Interviewer: Which surface of the target, a DUF3293 domain-containing protein from Alcaligenaceae, does this 68-residue minibinder cover?

Target sequence: MSSCCAPHCCSCHEPLPRRLMRVSAMIDARLLQAYRETDYVVIPGMASGVDGRFTLRIGVASPLLANLYRRHNAVCAAFVTAFNPHSRRVTAACNQAAQARLRAWMRRRGYTCLEGVGRHPSGAWPGEPSLLVLAMPRAVAQQVARDYGQNAIVWCDRDAVPRLVFADEA

Starting binder: DKILEGFKYFAEELKKYGAEMLYEIRDEVSKKYPEIKELIEEIIRKSSGNAMYVYNNLSYLIEELEKE

The predicted pose of the binder on its target:
Amino acid sequence: MSSCCAPHCCSCHEPLPRRLMRVSAMIDARLLQAYRETDYVVIPGMASGVDGRFTLRIGVASPLLANLYRRHNAVCAAFVTAFNPHSRRVTAACNQAAQARLRAWMRRRGYTCLEGVGRHPSGAWPGEPSLLVLAMPRAVAQQVARDYGQNAIVWCDRDAVPRLVFADEA
Amino acid sequence: DKILEGFKYFAEELKKYGAEMLYEIRDEVSKKYPEIKELIEEIIRKSSGNAMYVYNNLSYLIEELEKE
């Protein structure tokens, strides 16, 4: 017959291979948004002297992070995790072991670290254990990301504005 | 729409069973919706294997596809 679908039948005329490619392009465009929607929660420890937890957001200056900079004579910070490394199947035990190795590495190097968690604002997920590491240079944070199979990390310059930094970014 | 259905199924299973089951759910979704297996793998890879980011990306893609 001359007609297979009404004009309002949506995308039933689009061949599946072309639709798959178009959606793959949408996936490429979407990746950065997930990071922007994440709460990077900092949980102060005894060394910090700060009582309450606070949240970092990509692109939003953090006065409380700036206060931590002053208190610890730091000019930058990284928010990092060892959880769920890229391209690997991992268990909860493997994730916890990797995070413990990351903490030990930071302590050996003398970095001031606060516990953190990356989580969705909805609270639907338990969150991803993380560390806020004061005074970590950008290049060192990128190397940590590569070592722990993370495509990107959150790095904060002296302006205390969290930025997404890709592990392979020049 | 197999893609939209598969994404909704994946997101619902992730929400129900949690982050620890990401790869088991991936395998289940890939069996039920074999045409989108490569998209599912790409979403996981570009989300750094992080179920929270996978869920966020699925939610956004579902919303965008529903606008079509």
């Amino acid at each position: 017959m001359s007609s297979c679908c009404a004009p309002h039948c949506c995308s039933c005329h689009e061949p599946l291979p072309r639709r798959l490619m178009r959606v793959s392009a949408m996936i490429d465009a979407r990746l950065l948004q997930a990071y922007r929607e994440t709460d990077y929660v900092v949980i102060p420890g005894m060394a910090s002297g700060v009582d309450g937890r606070f949240t970092l957001r990509i692109g939003v200056a953090s006065p409380l992070l700036a206060n931590l900079y002053r208190r610890h004579n730091a000019v930058c910070a990284a928010f990092v995790t060892a959880f769920n490394p890229h391209s690997r199947r991992v268990t909860a035990a493997c994730n916890q072991a990797a995070q413990a190795r990351l903490r030990a590495w930071m302590r050996r190097r003398g970095y001031t670290c606060l516990e953190g968690v990356g989580r969705h604002p909805s609270g639907a997920w338990p969150g991803e254990p993380s560390l806020l590491v004061l005074a970590m240079p950008r290049a060192v944070a990128q190397q940590v990301a590569r070592d722990y199979g993370q495509n990107a990390i959150v790095w904060c310059d002296r302006d205390a504005v969290p930025r997404l930094v890709f592990a392979d970014e020049a | 729409d197999k893609i939209l259905e598969g994404f909704k199924y994946f997101a619902e299973e992730l929400k129900k069973y949690g982050a620890e089951m990401l790869y088991e759910i991936r395998d289940e979704v890939s069996k039920k919706y074999p045409e989108i297996k490569e998209l599912i793998e790409e979403i996981i890879r570009k989300s750094s294997g992080n179920a929270m980011y996978v869920y966020n990306n699925l939610s956004y893609l579902i919303e965008e596809l529903e606008k079509e």

Designer: It lies along the target's largely helical stretch from L16 to Y35, where hydrophobic side chains sit among charged ones, and reaches the region around H120, W125 and E128. Every structure and binding outcome here is computed, with nothing measured. Each mutant carries swaps in the binder and is compared with the incumbent, the best design so far.

Interviewer: E42Y would impair recognition of the target. True?

Designer: True, predicted recognition is impaired. In the binder's third helix, E42 hydrogen-bonds to target S24 and rests against I27, despite the like charge of nearby D28. Tyrosine yields no reliable pose, so losing that bond is only a possible cause.

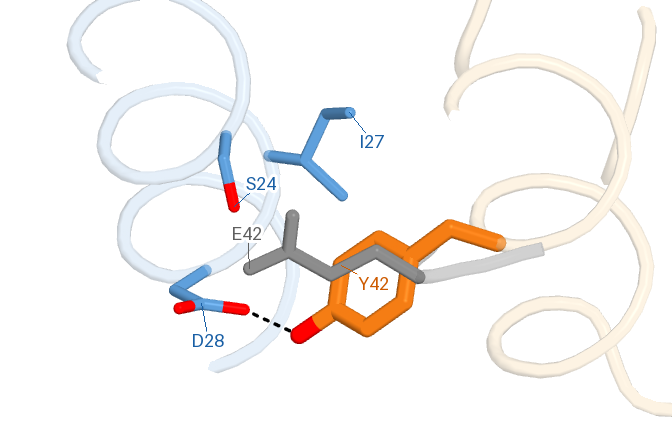
E42Y, with the old side chain gray, the new one orange, and target S24, I27 and D28 blue. Dashes in these pictures mark polar contacts in a single prediction; the description keeps to bonds found in a majority of the models.

Interviewer: Suppose someone swaps in I43V, M52F and Y60K. Is that an upgrade?

Designer: Yes, a large predicted upgrade, and this becomes the incumbent. In the fourth helix, F52 keeps methionine's contacts with target G118 and R119 and adds T38, W125 and E128. K60 still meets target R30, adding Q33 and a salt bridge to E37, while V43 stays against target I27. The broad ring and the new charge pair plausibly help, but neither is tested alone.

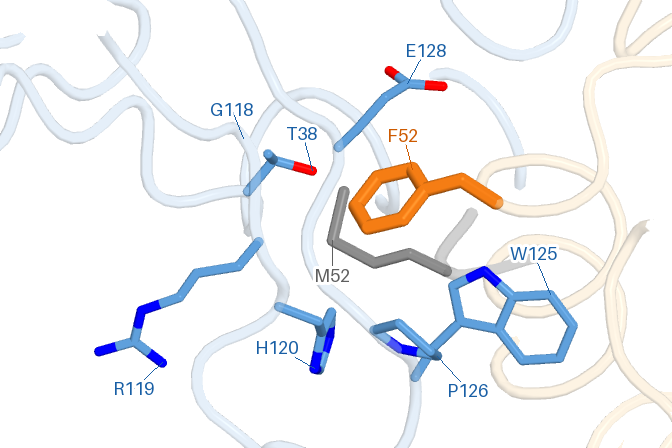
M52F among target T38, G118, R119, W125 and E128.

Interviewer: Good or bad for binding: L39E, E64D and E68L?

Designer: Very bad, as modelled, with no dependable pose. The incumbent's L39 nestles against target L20, V23 and S24, its E64 meets M26, and its E68 pairs with R19 and R22. Putting a charge on a greasy patch and removing salt bridges could both hurt.

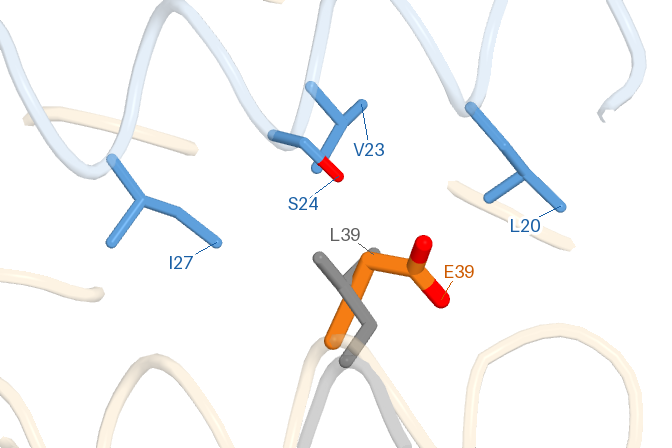
L39E beside target L20, V23, S24 and I27.

Interviewer: E24D, F52I and E68Y would impair recognition. True?

Designer: True, severely so in the prediction, and the binder's placement becomes uncertain. The swaps put at risk E24's salt bridge to target R89, F52's fit beside target W125, and E68's pairing with target R19 and R22. Their shares of the damage can't be separated.

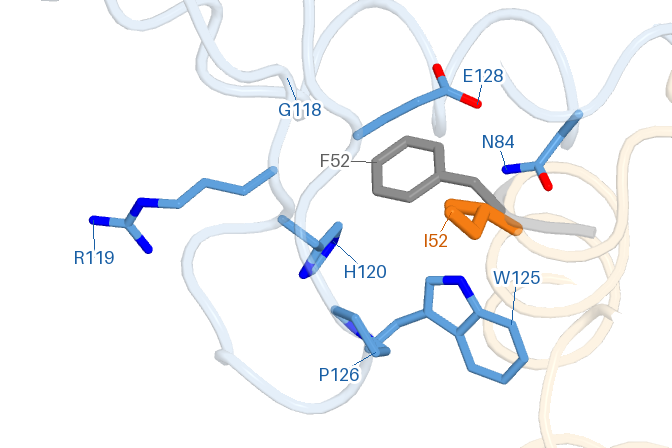
F52I laid onto the incumbent's pose, near target R119, H120, W125 and E128.

Interviewer: Would swapping in Y9L, Y53F and N57L be an upgrade?

Designer: Yes, a computed upgrade, and all three carry forward. In the fourth helix, L57 keeps asparagine's contact with target L31 and adds R30. F53 stays against target Y35 but gives up L31 and a hydrogen bond to Y40. Binder position 9 has no consistent target contact either way. A more hydrophobic face may suit this part of the target helix.

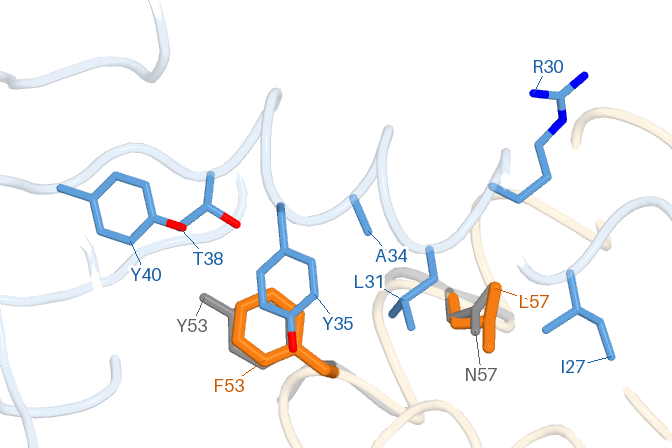
Y53F and N57L with target R30, L31, Y35 and Y40.

Interviewer: Is N56I good or bad for binding?

Designer: Good, by prediction, and it joins the incumbent. Asparagine at this fourth-helix position touches target H120, while isoleucine spans H120 and A34. Its branched hydrocarbon probably fills the space between target loop and helix better. Other contacts rearrange too, with binder K46 gaining a backbone hydrogen bond to target N151.

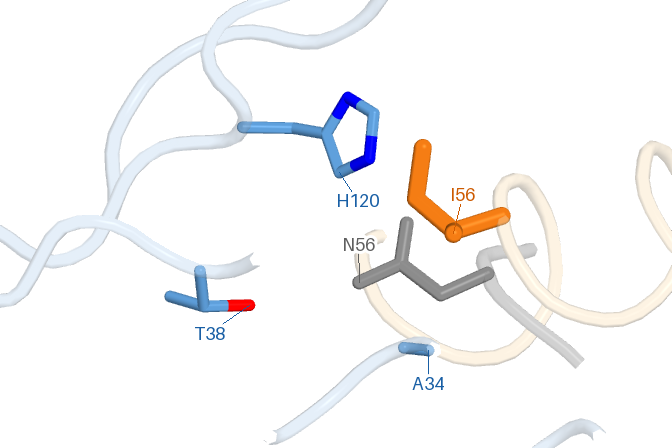
N56I beside target A34, T38 and H120.

Interviewer: I36V, E64Y and L65F would impair recognition. True?

Designer: True, modelled recognition falls sharply. Shortening the binder's loop residue I36 loses target L20. Position 64 trades target R30 for M26, and F65 stays on V23. Binder I3 and F7 also lose target V23, suggesting that the swaps unsettle the first helix's fit.

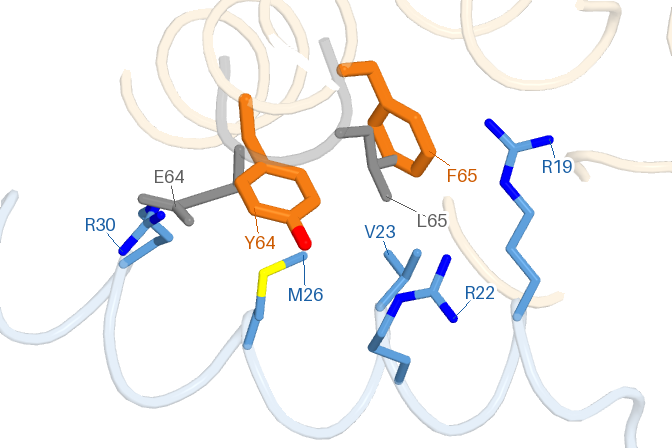
E64Y and L65F near target V23, M26 and R30.

Interviewer: Suppose V43M goes in. An upgrade?

Designer: No, a predicted downgrade. In the third helix, valine only grazes target I27. Methionine makes fuller contact, but binder L39 loses target L20. The longer side chain may gain its contact at a neighbour's expense.

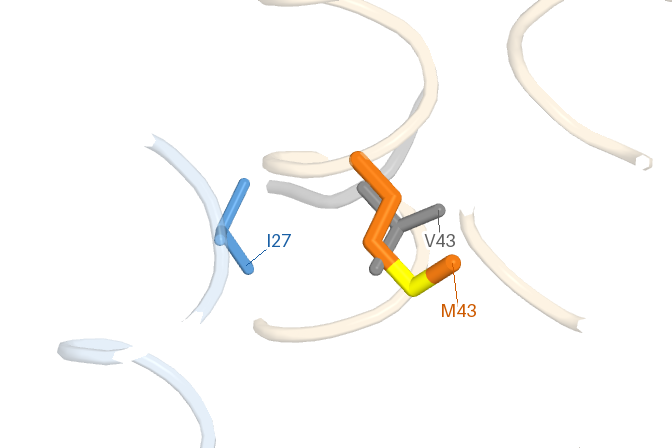
V43M beside target I27.

Interviewer: Good or bad: E42G, S48T and N50Q?

Designer: Very bad for expected binding. Glycine removes E42's hydrogen bond to target S24. In the binder's loop, T48 still touches target N151 but lacks serine's hydrogen bonds to it, and Q50 bonds to target Q150 instead of E128. These polar contacts seem to depend on exact side-chain length and shape.

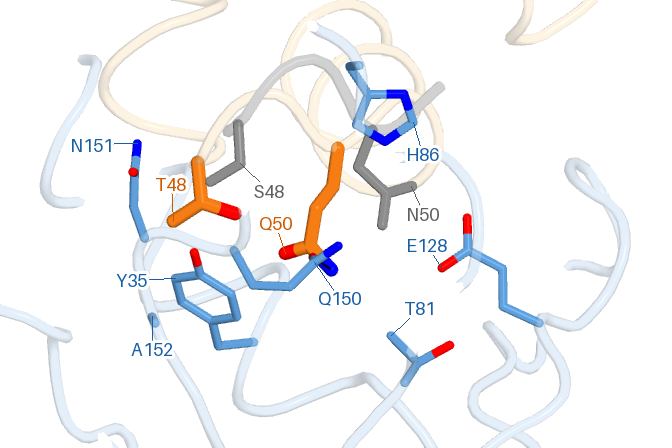
S48T and N50Q with target E128, Q150 and N151.

Interviewer: E42M, F53D and E68Q would impair recognition. True?

Designer: True, computed recognition suffers. M42 touches target S24 without the hydrogen bond. The incumbent's F53 lies against target L31, A34 and Y35, whereas aspartate keeps only Y35, adding a hydrogen bond there. Q68 replaces salt bridges to target R19 and R22 with hydrogen bonds. Reduced hydrophobic cover and lost charge pairing may both matter.

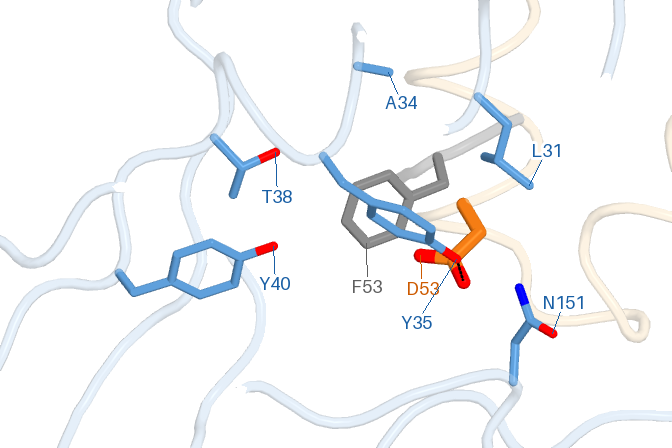
F53D among target L31, A34, Y35 and Y40.

Interviewer: Would F7W, E64D and E68G make an upgrade?

Designer: No, a downgrade in the prediction. W7 meets target V23 as phenylalanine does, and D64 gains target M26 and a salt bridge to R30. But G68 forfeits the pairing with target R19 and R22 and merely brushes C10, a loss that may outweigh the gain.

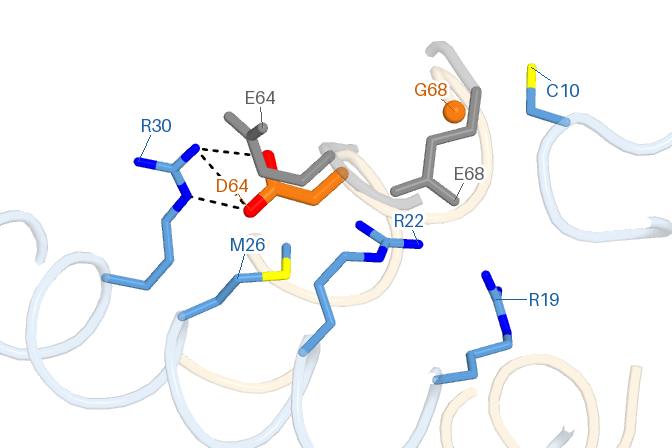
E64D and E68G with target C10, R19, R22, M26 and R30.

Interviewer: Good or bad for binding: Y23A, K60N and L61K?

Designer: Very bad, by prediction, and no trustworthy pose emerges. Binder Y23 only skims target P85, so the likelier culprits are in the fourth helix. There N60 removes the charge that pairs with target E37, and K61 replaces a leucine lying against target M26 and R30.

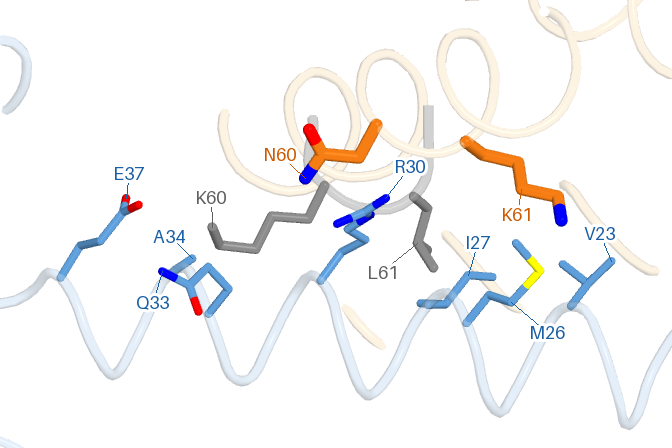
K60N and L61K near target M26, R30, Q33 and E37.

Interviewer: D1Q, L39Y and F53I would impair recognition. True?

Designer: True, and the modelled loss is large. Q1 exchanges a salt bridge to target R19 for a hydrogen bond, and I53 trades target L31 for T38. Y39 keeps leucine's contacts, adding target I27 and a hydrogen bond to L20's backbone. Yet binder I3 and E35 both lose target L16, so tyrosine's bulk may pry that end away.

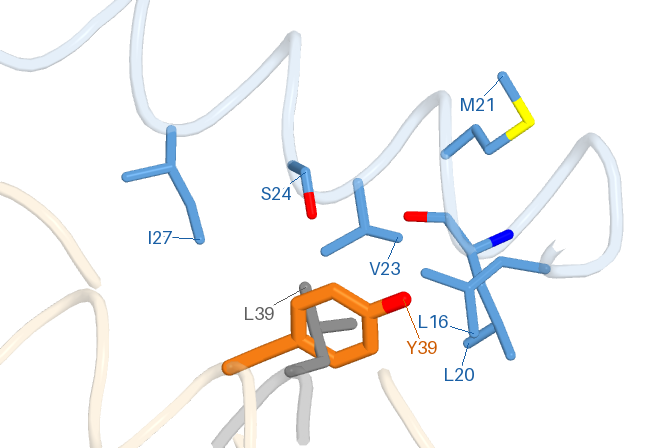
L39Y with target L16, L20, V23, S24 and I27.

Interviewer: Suppose L61K goes in alone. Is that an upgrade?

Designer: No, a steep predicted downgrade, leaving the pose unresolved. This swap is therefore damaging even without Y23A and K60N. Leucine lies against target M26 and R30, and lysine probably brings a poorly solvated positive charge close to that arginine.

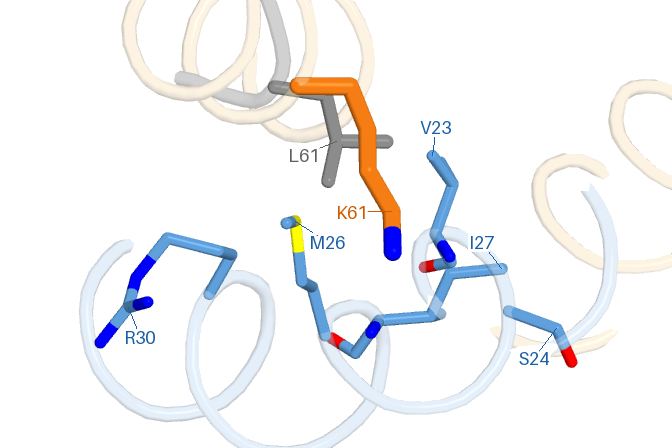
L61K laid onto the incumbent's pose, beside target M26, I27 and R30.

Interviewer: Are I3V, K60E and L65F good or bad together?

Designer: Very bad for computed binding, and the binder shifts. In the first helix, I3 covers target L16, R19, L20 and V23, but the smaller valine keeps only R19. E60 loses the salt bridge to target E37 and may repel it. F65 retains target V23, while binder F7 loses it.

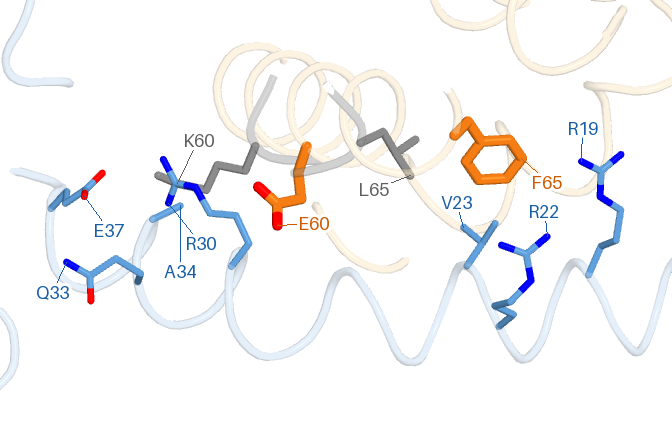
K60E and L65F with target V23, R30, Q33 and E37.

Interviewer: E42R, L57H and L61F would impair recognition. True?

Designer: True, predicted recognition is greatly impaired. R42 gains a salt bridge to target D28 but loses the hydrogen bond to S24. H57 leaves target R30 and L31 for A34, and F61 adds target I27. The binder moves, and its first helix loses contacts with target L16, L20 and V23, which may cost more than the local gains repay.

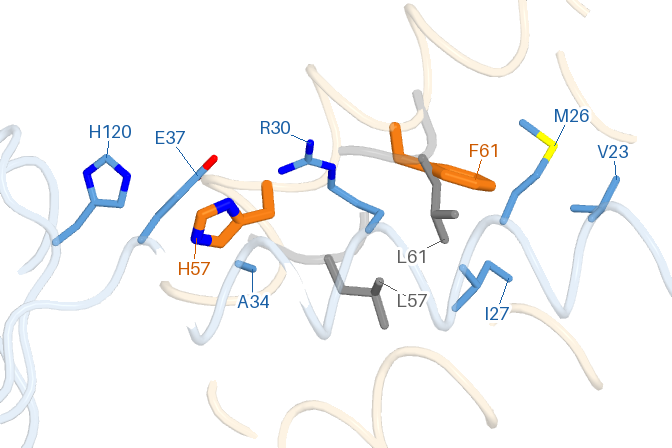
L61F and L57H near target M26, I27, R30 and A34.

Interviewer: Suppose someone swaps in I3E, K46W and L61F. An upgrade?

Designer: No, a major downgrade as modelled, with no convincing placement. E3 puts a charge where isoleucine covers a largely hydrophobic patch, W46 cannot keep lysine's salt bridge to target D28, and F61 adds bulk beside target M26. Any of these could contribute.

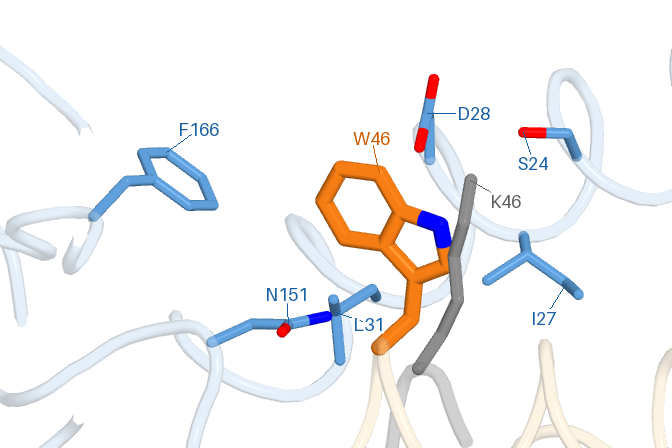
K46W beside target I27, D28, L31 and N151.

Interviewer: Which design comes out best overall?

Designer: The one carrying Y9L, I43V, M52F, Y53F, N56I, L57 from the N57L swap, and Y60K. It is predicted to bind far better than the start, with a confidently modelled interface.

Its sequence: DKILEGFKLFAEELKKYGAEMLYEIRDEVSKKYPEIKELIEEVIRKSSGNAFFVYILLSKLIEELEKE

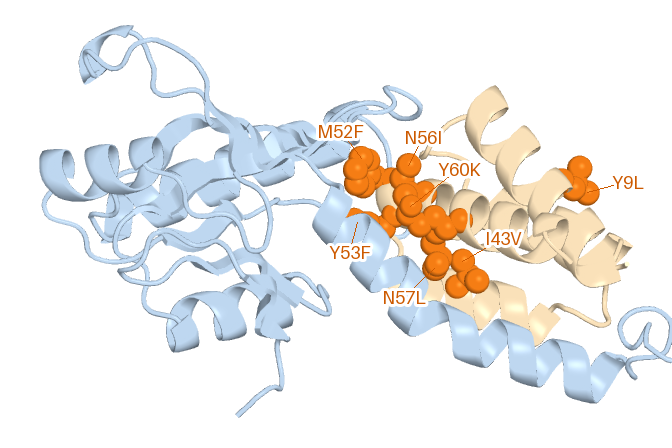
The whole final complex, with the target pale blue, the binder pale orange, and side chains that differ from the start as orange spheres.

Interviewer: What does this target want from a binder?

Designer: The predictions favor a hydrophobic face on the binder's fourth helix: F52 beside target W125, F53 on Y35, I56 between A34 and H120, L57 on L31, and L61 on M26. Single swaps support the choices at 56 and 61, while the others rest on grouped changes. Aliphatic I3 and L39 on the binder cover the target patch around L20 and V23.

Around that core, they favor complementary charges, with binder D1 and E68 facing target R19, E68 also reaching R22, K46 facing D28, and K60 facing E37. They also favor keeping the hydrogen bonds from binder E42, S48 and N50 to target S24, N151 and E128, respectively.

They argue against lysine at binder position 61, tyrosine at 42 and methionine at 43. Less directly, they warn against acids at 3, 39, 53 or 60, and against added bulk that gains a local contact while loosening the binder's first helix from the target.